Side-chain swaps in a minibinder against a halobacterial UspA-like protein

The target was a universal stress protein (UspA-like) from Halobacteria.

Target sequence: MYERVLCPTDGSDNAELAAKRAIRMAKQYNAELHVLYVVEKSREDPEQKGLAEKIAEERKAARSVIERLERNAADAGIAVESTVTTGIPRTAIETYADDHDIGAIVIGSTGADGVSEKLLGTVSKYVVNEAPADVLIVRRDSEIE

Starting minibinder: PISSLLDFIARSMKDNIYRITESELLKSLDENDDSYEFIKVRKDDDDGFEYYRVPVPKDLKLL

Predicted complex (target, then binder):
Amino acid sequence: MYERVLCPTDGSDNAELAAKRAIRMAKQYNAELHVLYVVEKSREDPEQKGLAEKIAEERKAARSVIERLERNAADAGIAVESTVTTGIPRTAIETYADDHDIGAIVIGSTGADGVSEKLLGTVSKYVVNEAPADVLIVRRDSEIE
Amino acid sequence: PISSLLDFIARSMKDNIYRITESELLKSLDENDDSYEFIKVRKDDDDGFEYYRVPVPKDLKLL
């Protein structure tokens, strides 16, 4: 039985599938749902014009994702706590899970475009290796397409 | 009663749950195979973990 379930998200389709599973899990176990959106800083162009504006735009998108998930959680009658942070996704997830005593992490895998360095791809391997919590790695149902 | 992630999955799945090693799970994540989901769970009797693969749910209501 879990008291707290963490669902890291980047707003991707796979992350949305993971969120649906996390809401269902939280409802079944009367657990709190914790949603963590990590805005990853770009390292390639730290002096790039408009970097601060790009970060601000992603934080706006993160808020939209969070607000939708909060509505879905409320409709399901479960408690939700949401956080948007900027940083390194794997570190943010580990720190959050430890700080909040998370029992289970529900996370999406690499998206359909197959980029191994996408947030969810590399982070899911880290979570398997390092997280002190139970983990469900969610995949797309191919029949949905 | 104490429930686990395996119990949650068993309620939504009718297919077999396959035990795998950590190495097999990590290799599967590198492969572009979307037929399976993966589970890591804490063992009751020690500090270690067990790893499983499970067919992706086919019922949209279970996602």
């Amino acid at each position: 039985m879990y008291e707290r379930v963490l669902c890291p998200t980047d707003g991707s389709d796979n992350a949305e599938l993971a969120a649906k599973r996390a809401i269902r899990m939280a409802k079944q176990y009367n657990a709190e749902l914790h949603v963590l959106y990590v805005v990853e800083k770009s390292r390639e162009d730290p002096e790039q014009k408009g970097l601060a504006e790009k970060i601000a735009e992603e934080r706006k998108a993160a808020r939209s994702v969070i607000e939708r998930l909060e509505r879905n959680a409320a409709d399901a009658g479960i408690a939700v706590e949401s956080t948007v942070t900027t940083g390194i996704p794997r570190t943010a997830i580990e720190t959050y899970a430890d700080d909040h005593d998370i029992g289970a992490i529900v996370i999406g895998s690499t998206g359909a475009d197959g980029v191994s360095e996408k947030l969810l791809g590399t982070v899911s391997k880290y979570v398997v290796n390092e997280a002190p919590a139970d983990v469900l790695i969610v995949r797309r149902d191919s029949e949905i397409e | 009663p104490i429930s686990s992630l395996l119990d949650f999955i068993a309620r939504s799945m009718k297919d077999n749950i396959y035990r795998i090693t950590e190495s097999e799970l990590l290799k599967s994540l590198d492969e572009n195979d979307d037929s399976y989901e993966f589970i890591k769970v804490r063992k009751d009797d020690d500090d270690g973990f067990e790893y499983y693969r499970v067919p992706v749910p086919k019922d949209l209501k279970l996602l």

All structures and binding effects described here were predicted by computation, not measured at the bench.

1. The first candidate was Y51K, in the binder's second strand, where the tyrosine only grazed target V128. Predicted binding was greatly reduced. The lysine variant could not be placed reliably on the target. So slight a contact does not explain the loss, but the ring may have supported the binder's own fold.

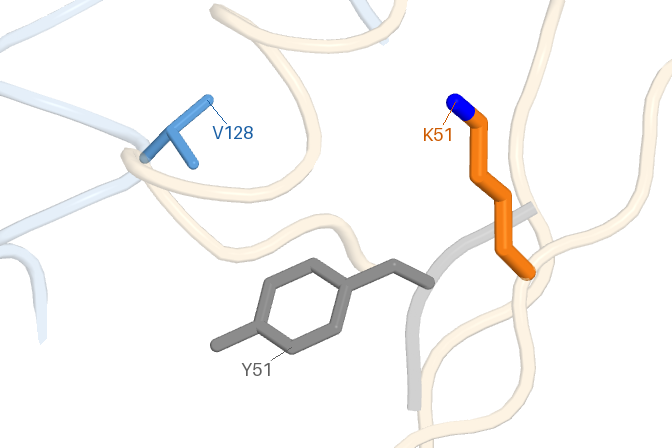
Y51K overlaid on the earlier complex near target V128, with the old side chain gray, the new one orange and target residues blue. Throughout, dashed lines are the polar contacts of just the one model drawn; the text follows the consensus of the predictions, so the two can differ.

2. S4Q changed a first-helix serine that made a backbone hydrogen bond to target Y29. Predicted binding was essentially unchanged, so the starting design remained the running best. Glutamine kept that bond, lay against target M1, Y2 and Y29, and hydrogen-bonded to the Y2 backbone. The cost of ordering a flexible side chain may have offset the added contacts.

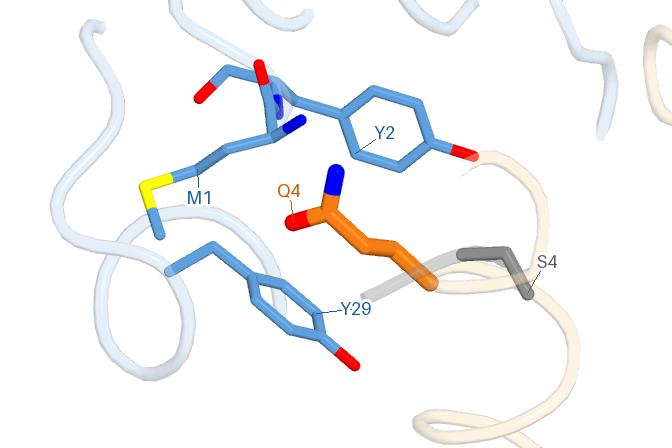
S4Q with target M1, Y2 and Y29.

3. K40I replaced a first-strand lysine that hydrogen-bonded to the backbone of target V127, V128 and A131, touched V128 and V135, and paired backbone to backbone with V135. It came out about level and was not kept. Isoleucine preserved the pairing and contacted all three valines, while binder E22 gained a hydrogen bond to target N129. Nonpolar packing and shifts elsewhere plausibly made up for the lysine's lost bonds.

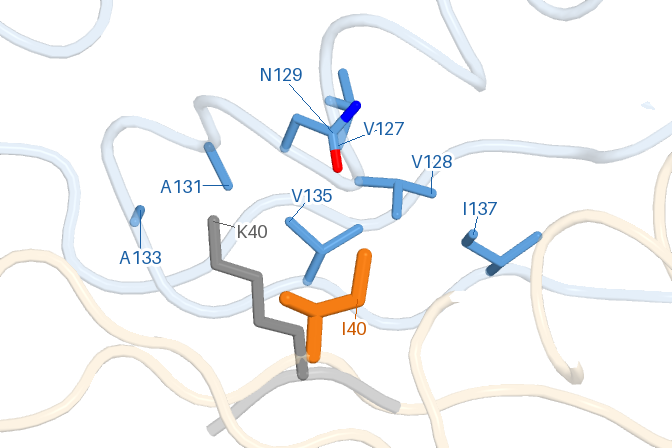
K40I among target residues including V127, V128, A131 and V135.

4. I39V shortened a first-strand residue that made only glancing contact with target V135 and L136. The prediction hardly moved, and the running best stood. Valine brushed the same pair, suggesting that the extra carbon contributed little.

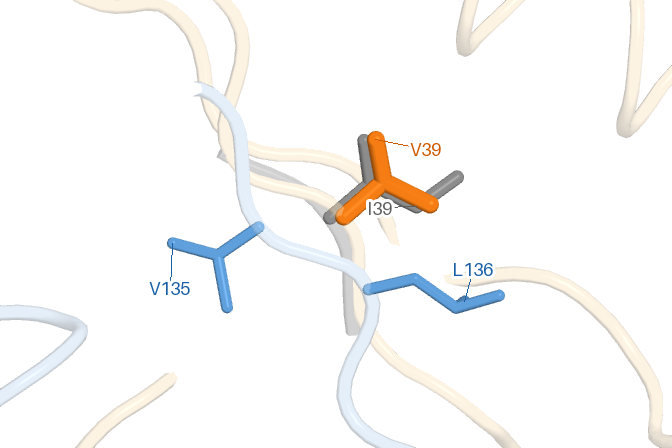
I39V beside target V135 and L136.

5. K40R returned to the lysine that bonded to the backbone of target V127, V128 and A131. This candidate came out behind the running best in the prediction. Arginine bonded to the backbone of target A131 and A133 and still paired with V135, but no longer packed against V128 or V135. Lysine and isoleucine both supplied that packing, so it may matter more than the positive charge.

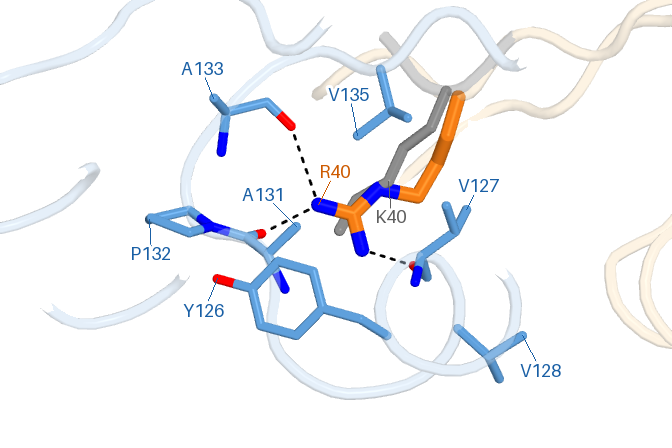
K40R with nearby target residues, including V128, A131, A133 and V135.

6. Y51V put a small, branched side chain in place of the tyrosine at the edge of target V128. The swap was computed to be unfavorable. No dependable bound arrangement emerged. The penalty was milder than with lysine, perhaps because valine is nonpolar and suits a strand, although it cannot fill the space of a ring.

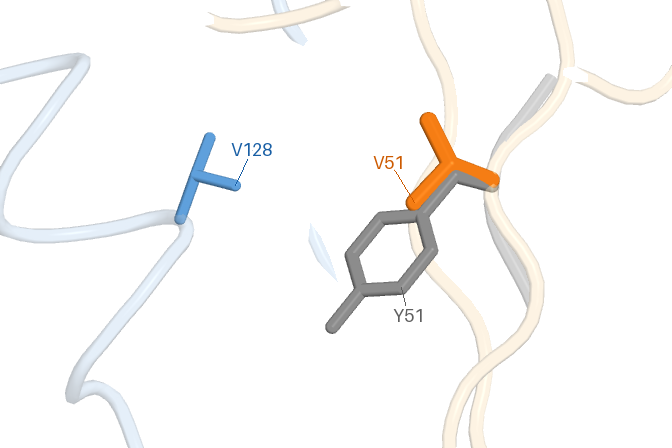
Y51V next to target V128.

7. F38K altered a first-strand phenylalanine that rested on target I137 and shared a main-chain hydrogen bond with it. Predicted binding was far weaker. The modelled complex was too uncertain to assign new contacts. The ring probably covered I137 and shielded the strand pairing from water, a job poorly suited to a charged side chain.

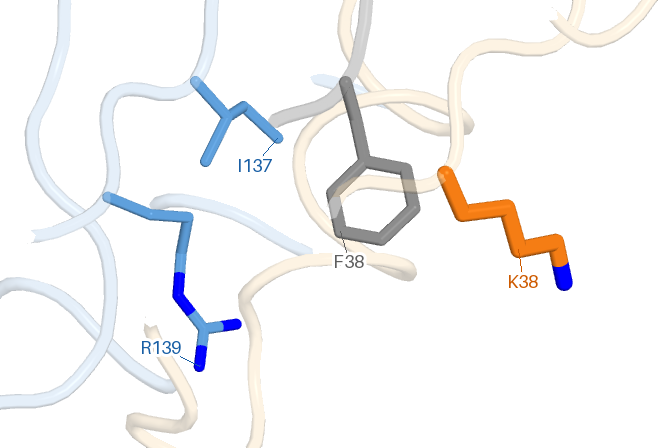
F38K overlaid on the earlier complex, with target I137 and R139.

8. I9M swapped a first-helix isoleucine that sat against target L136. It was computed to be roughly neutral and was not carried forward. Methionine left L136 and only skimmed target R21, which suggests that this particular contact with L136 was dispensable.

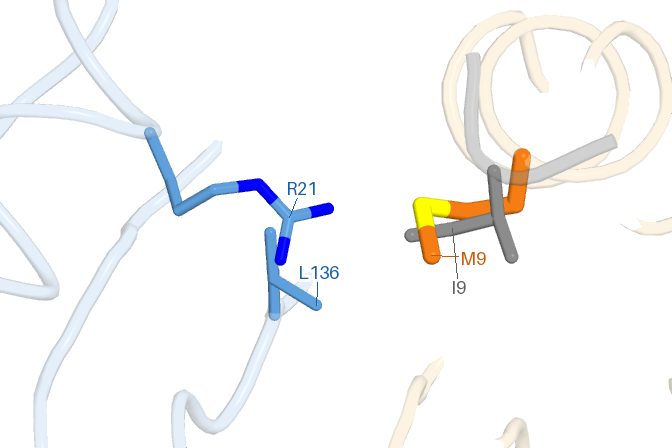
I9M with target R21 and L136.

9. In the second helix, L29Q replaced a leucine lying against target K125 and I137. Predicted binding was reduced. The glutamine variant had no trustworthy placement. Leucine likely matched I137 and the hydrocarbon stem of K125, where a polar amide would be costly to bury.

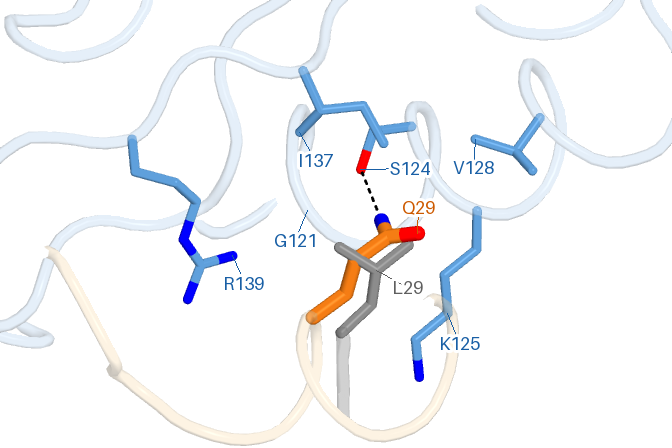
L29Q among target residues including S124, K125, V128 and I137.

10. Y51Q put a neutral amide in place of the tyrosine that lightly touched target V128. It fell far behind in the prediction. Again the binding geometry was uncertain. With lysine and glutamine both costlier than valine, position 51 seems to need hydrophobic bulk, possibly to hold the binder in shape.

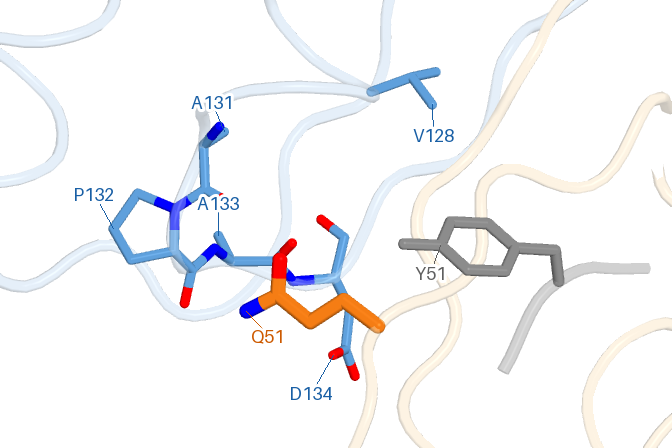
Y51Q overlaid on the earlier complex, with target V128 and A131 through D134.

11. S3N changed a loop serine near the binder's N-terminus that had no persistent contact with the target. Predicted binding stayed about the same, and serine was retained. Asparagine found no lasting partner either. A backbone hydrogen bond appeared from binder L62 to target R24, without evident benefit.

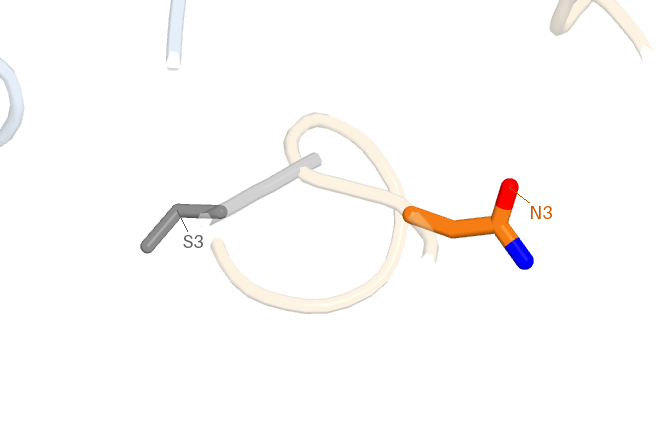
S3N with the earlier binder overlaid on the new complex and no target residue close enough to draw.

12. K58E reversed the charge of a loop lysine that formed a salt bridge with target E143. The candidate roughly tied with the running best and was set aside. Glutamate made no stable target contact, but among other shifts binder D59 gained a salt bridge to target R24. Either the original bridge was worth little or the rearranged loop compensated.

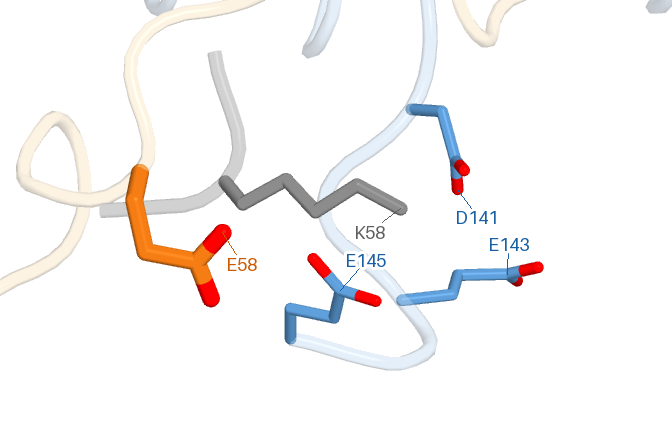
K58E with target D141, E143 and E145.

13. L25K exchanged a second-helix leucine that leaned on target V128. Predicted binding weakened. Lysine hydrogen-bonded to target N129 instead, and neighboring binder L26 lost its contacts with target K125 and V128. Although binder F38 now reached V128, the new contacts apparently could not replace the helix's hydrophobic grip.

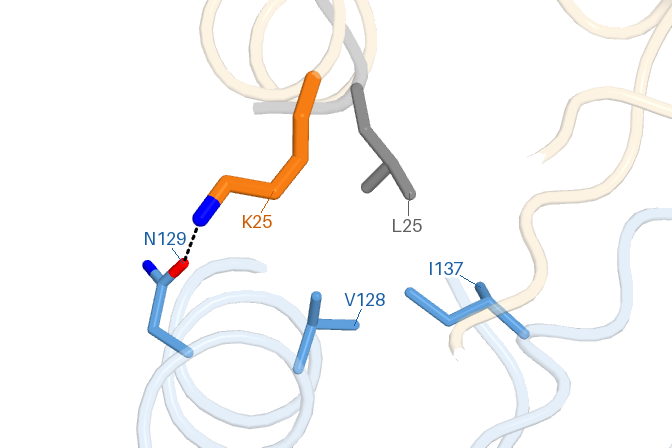
L25K with target V128, N129 and I137.

14. E37W replaced a first-strand glutamate that formed a salt bridge with target R21 and touched V138 and R139. Predicted binding was greatly improved, and this candidate became the running best. Tryptophan lay against target R21 and V138 and hydrogen-bonded to the R139 backbone, while binder L5 gained contact with target D134. The indole offers a broad face and a hydrogen-bond donor, which together probably outweighed the lost charge pair.

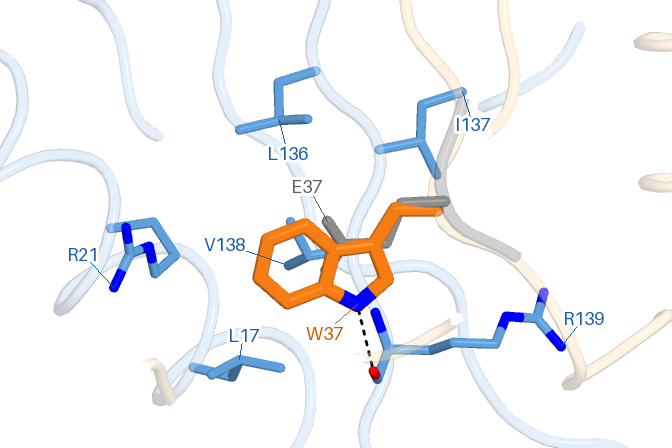
E37W among target residues including R21, V138 and R139.

15. S4P was made on the E37W design, where the serine contacted target Y2 and Y29, bonded to the M1 backbone and made a backbone hydrogen bond to Y29. It came out ahead in the prediction and was carried forward with W37. Proline kept the contacts with both tyrosines, including the Y29 bond, but lost the M1 bond, and binder L5 let go of target D134. Since glutamine had added contacts without benefit, the gain may reflect proline's rigidity at the start of the helix.

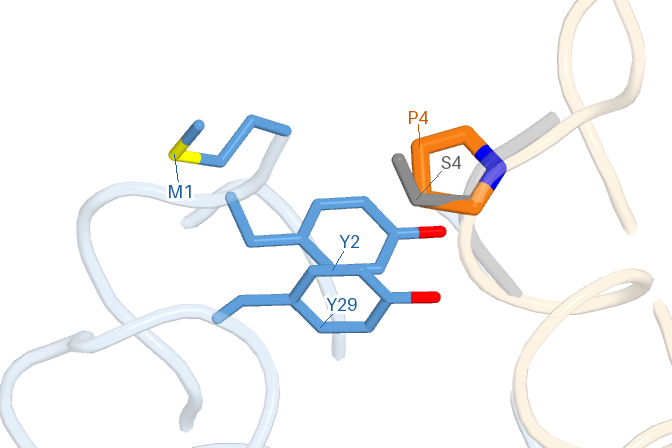
S4P with target M1, Y2 and Y29.

16. W37E, made with P4 in place, exchanged the tryptophan that contacted target R21 and V138 and bonded to the R139 backbone. The reversal was computed to be unfavorable, so tryptophan stayed. Glutamate recovered the R21 salt bridge and touched V138 and R139, but lacked the backbone bond. Binder D34 and L63 also lost contact with target R139 and L17, respectively. The indole thus appears to suit this site better with either serine or proline at binder position 4.

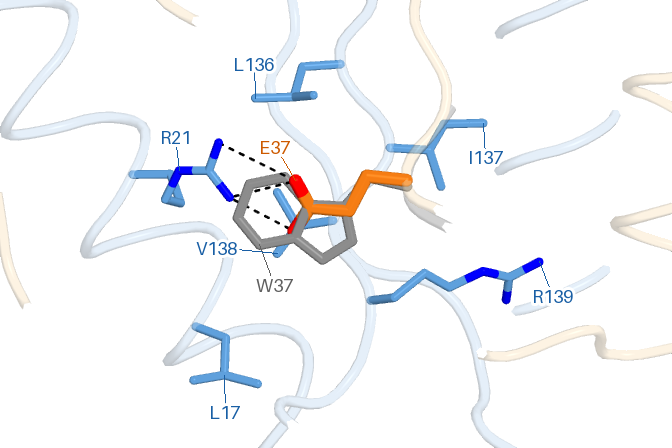
W37E among target residues including L17, R21, V138 and R139.

The best design overall was S4P+E37W, with a confidently modelled interface and predicted binding far stronger than at the start.

Final sequence: PISPLLDFIARSMKDNIYRITESELLKSLDENDDSYWFIKVRKDDDDGFEYYRVPVPKDLKLL

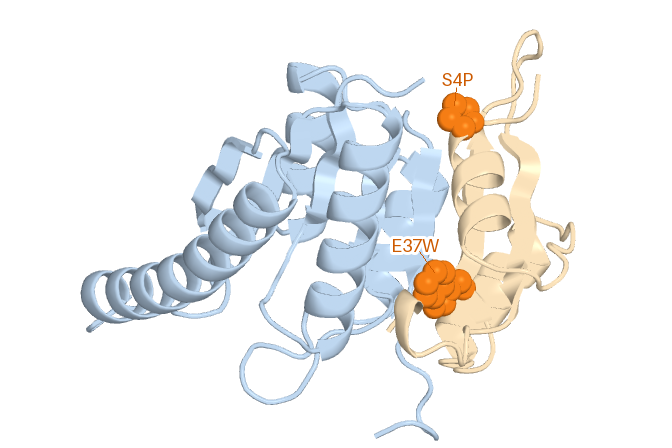
The final complex, with the target pale blue, the binder pale orange and the S4P+E37W side chains as orange spheres.

For this target, the predictions favor a binder strand that pairs through positions 38 and 40 with the backbone of target I137 and V135. On that strand they favor tryptophan at 37, against target R21 and V138, and phenylalanine at 38, over target I137. Position 40 does best with a side chain that packs against target V128 and V135, as lysine and isoleucine did and arginine did not.

Around the strand, they favor leucines at binder 25 and 29 to cover target K125, V128 and I137, and proline at binder 4 against target Y2 and Y29. Tyrosine is preferred at binder 51 despite its minimal target contact. The swaps to avoid are those that put charged or polar side chains in place of binder L25, L29, F38 or Y51. Binder positions 3, 9, 39 and 58 each tolerated the one swap tried, and an added hydrogen bond or salt bridge was no guarantee of stronger predicted binding.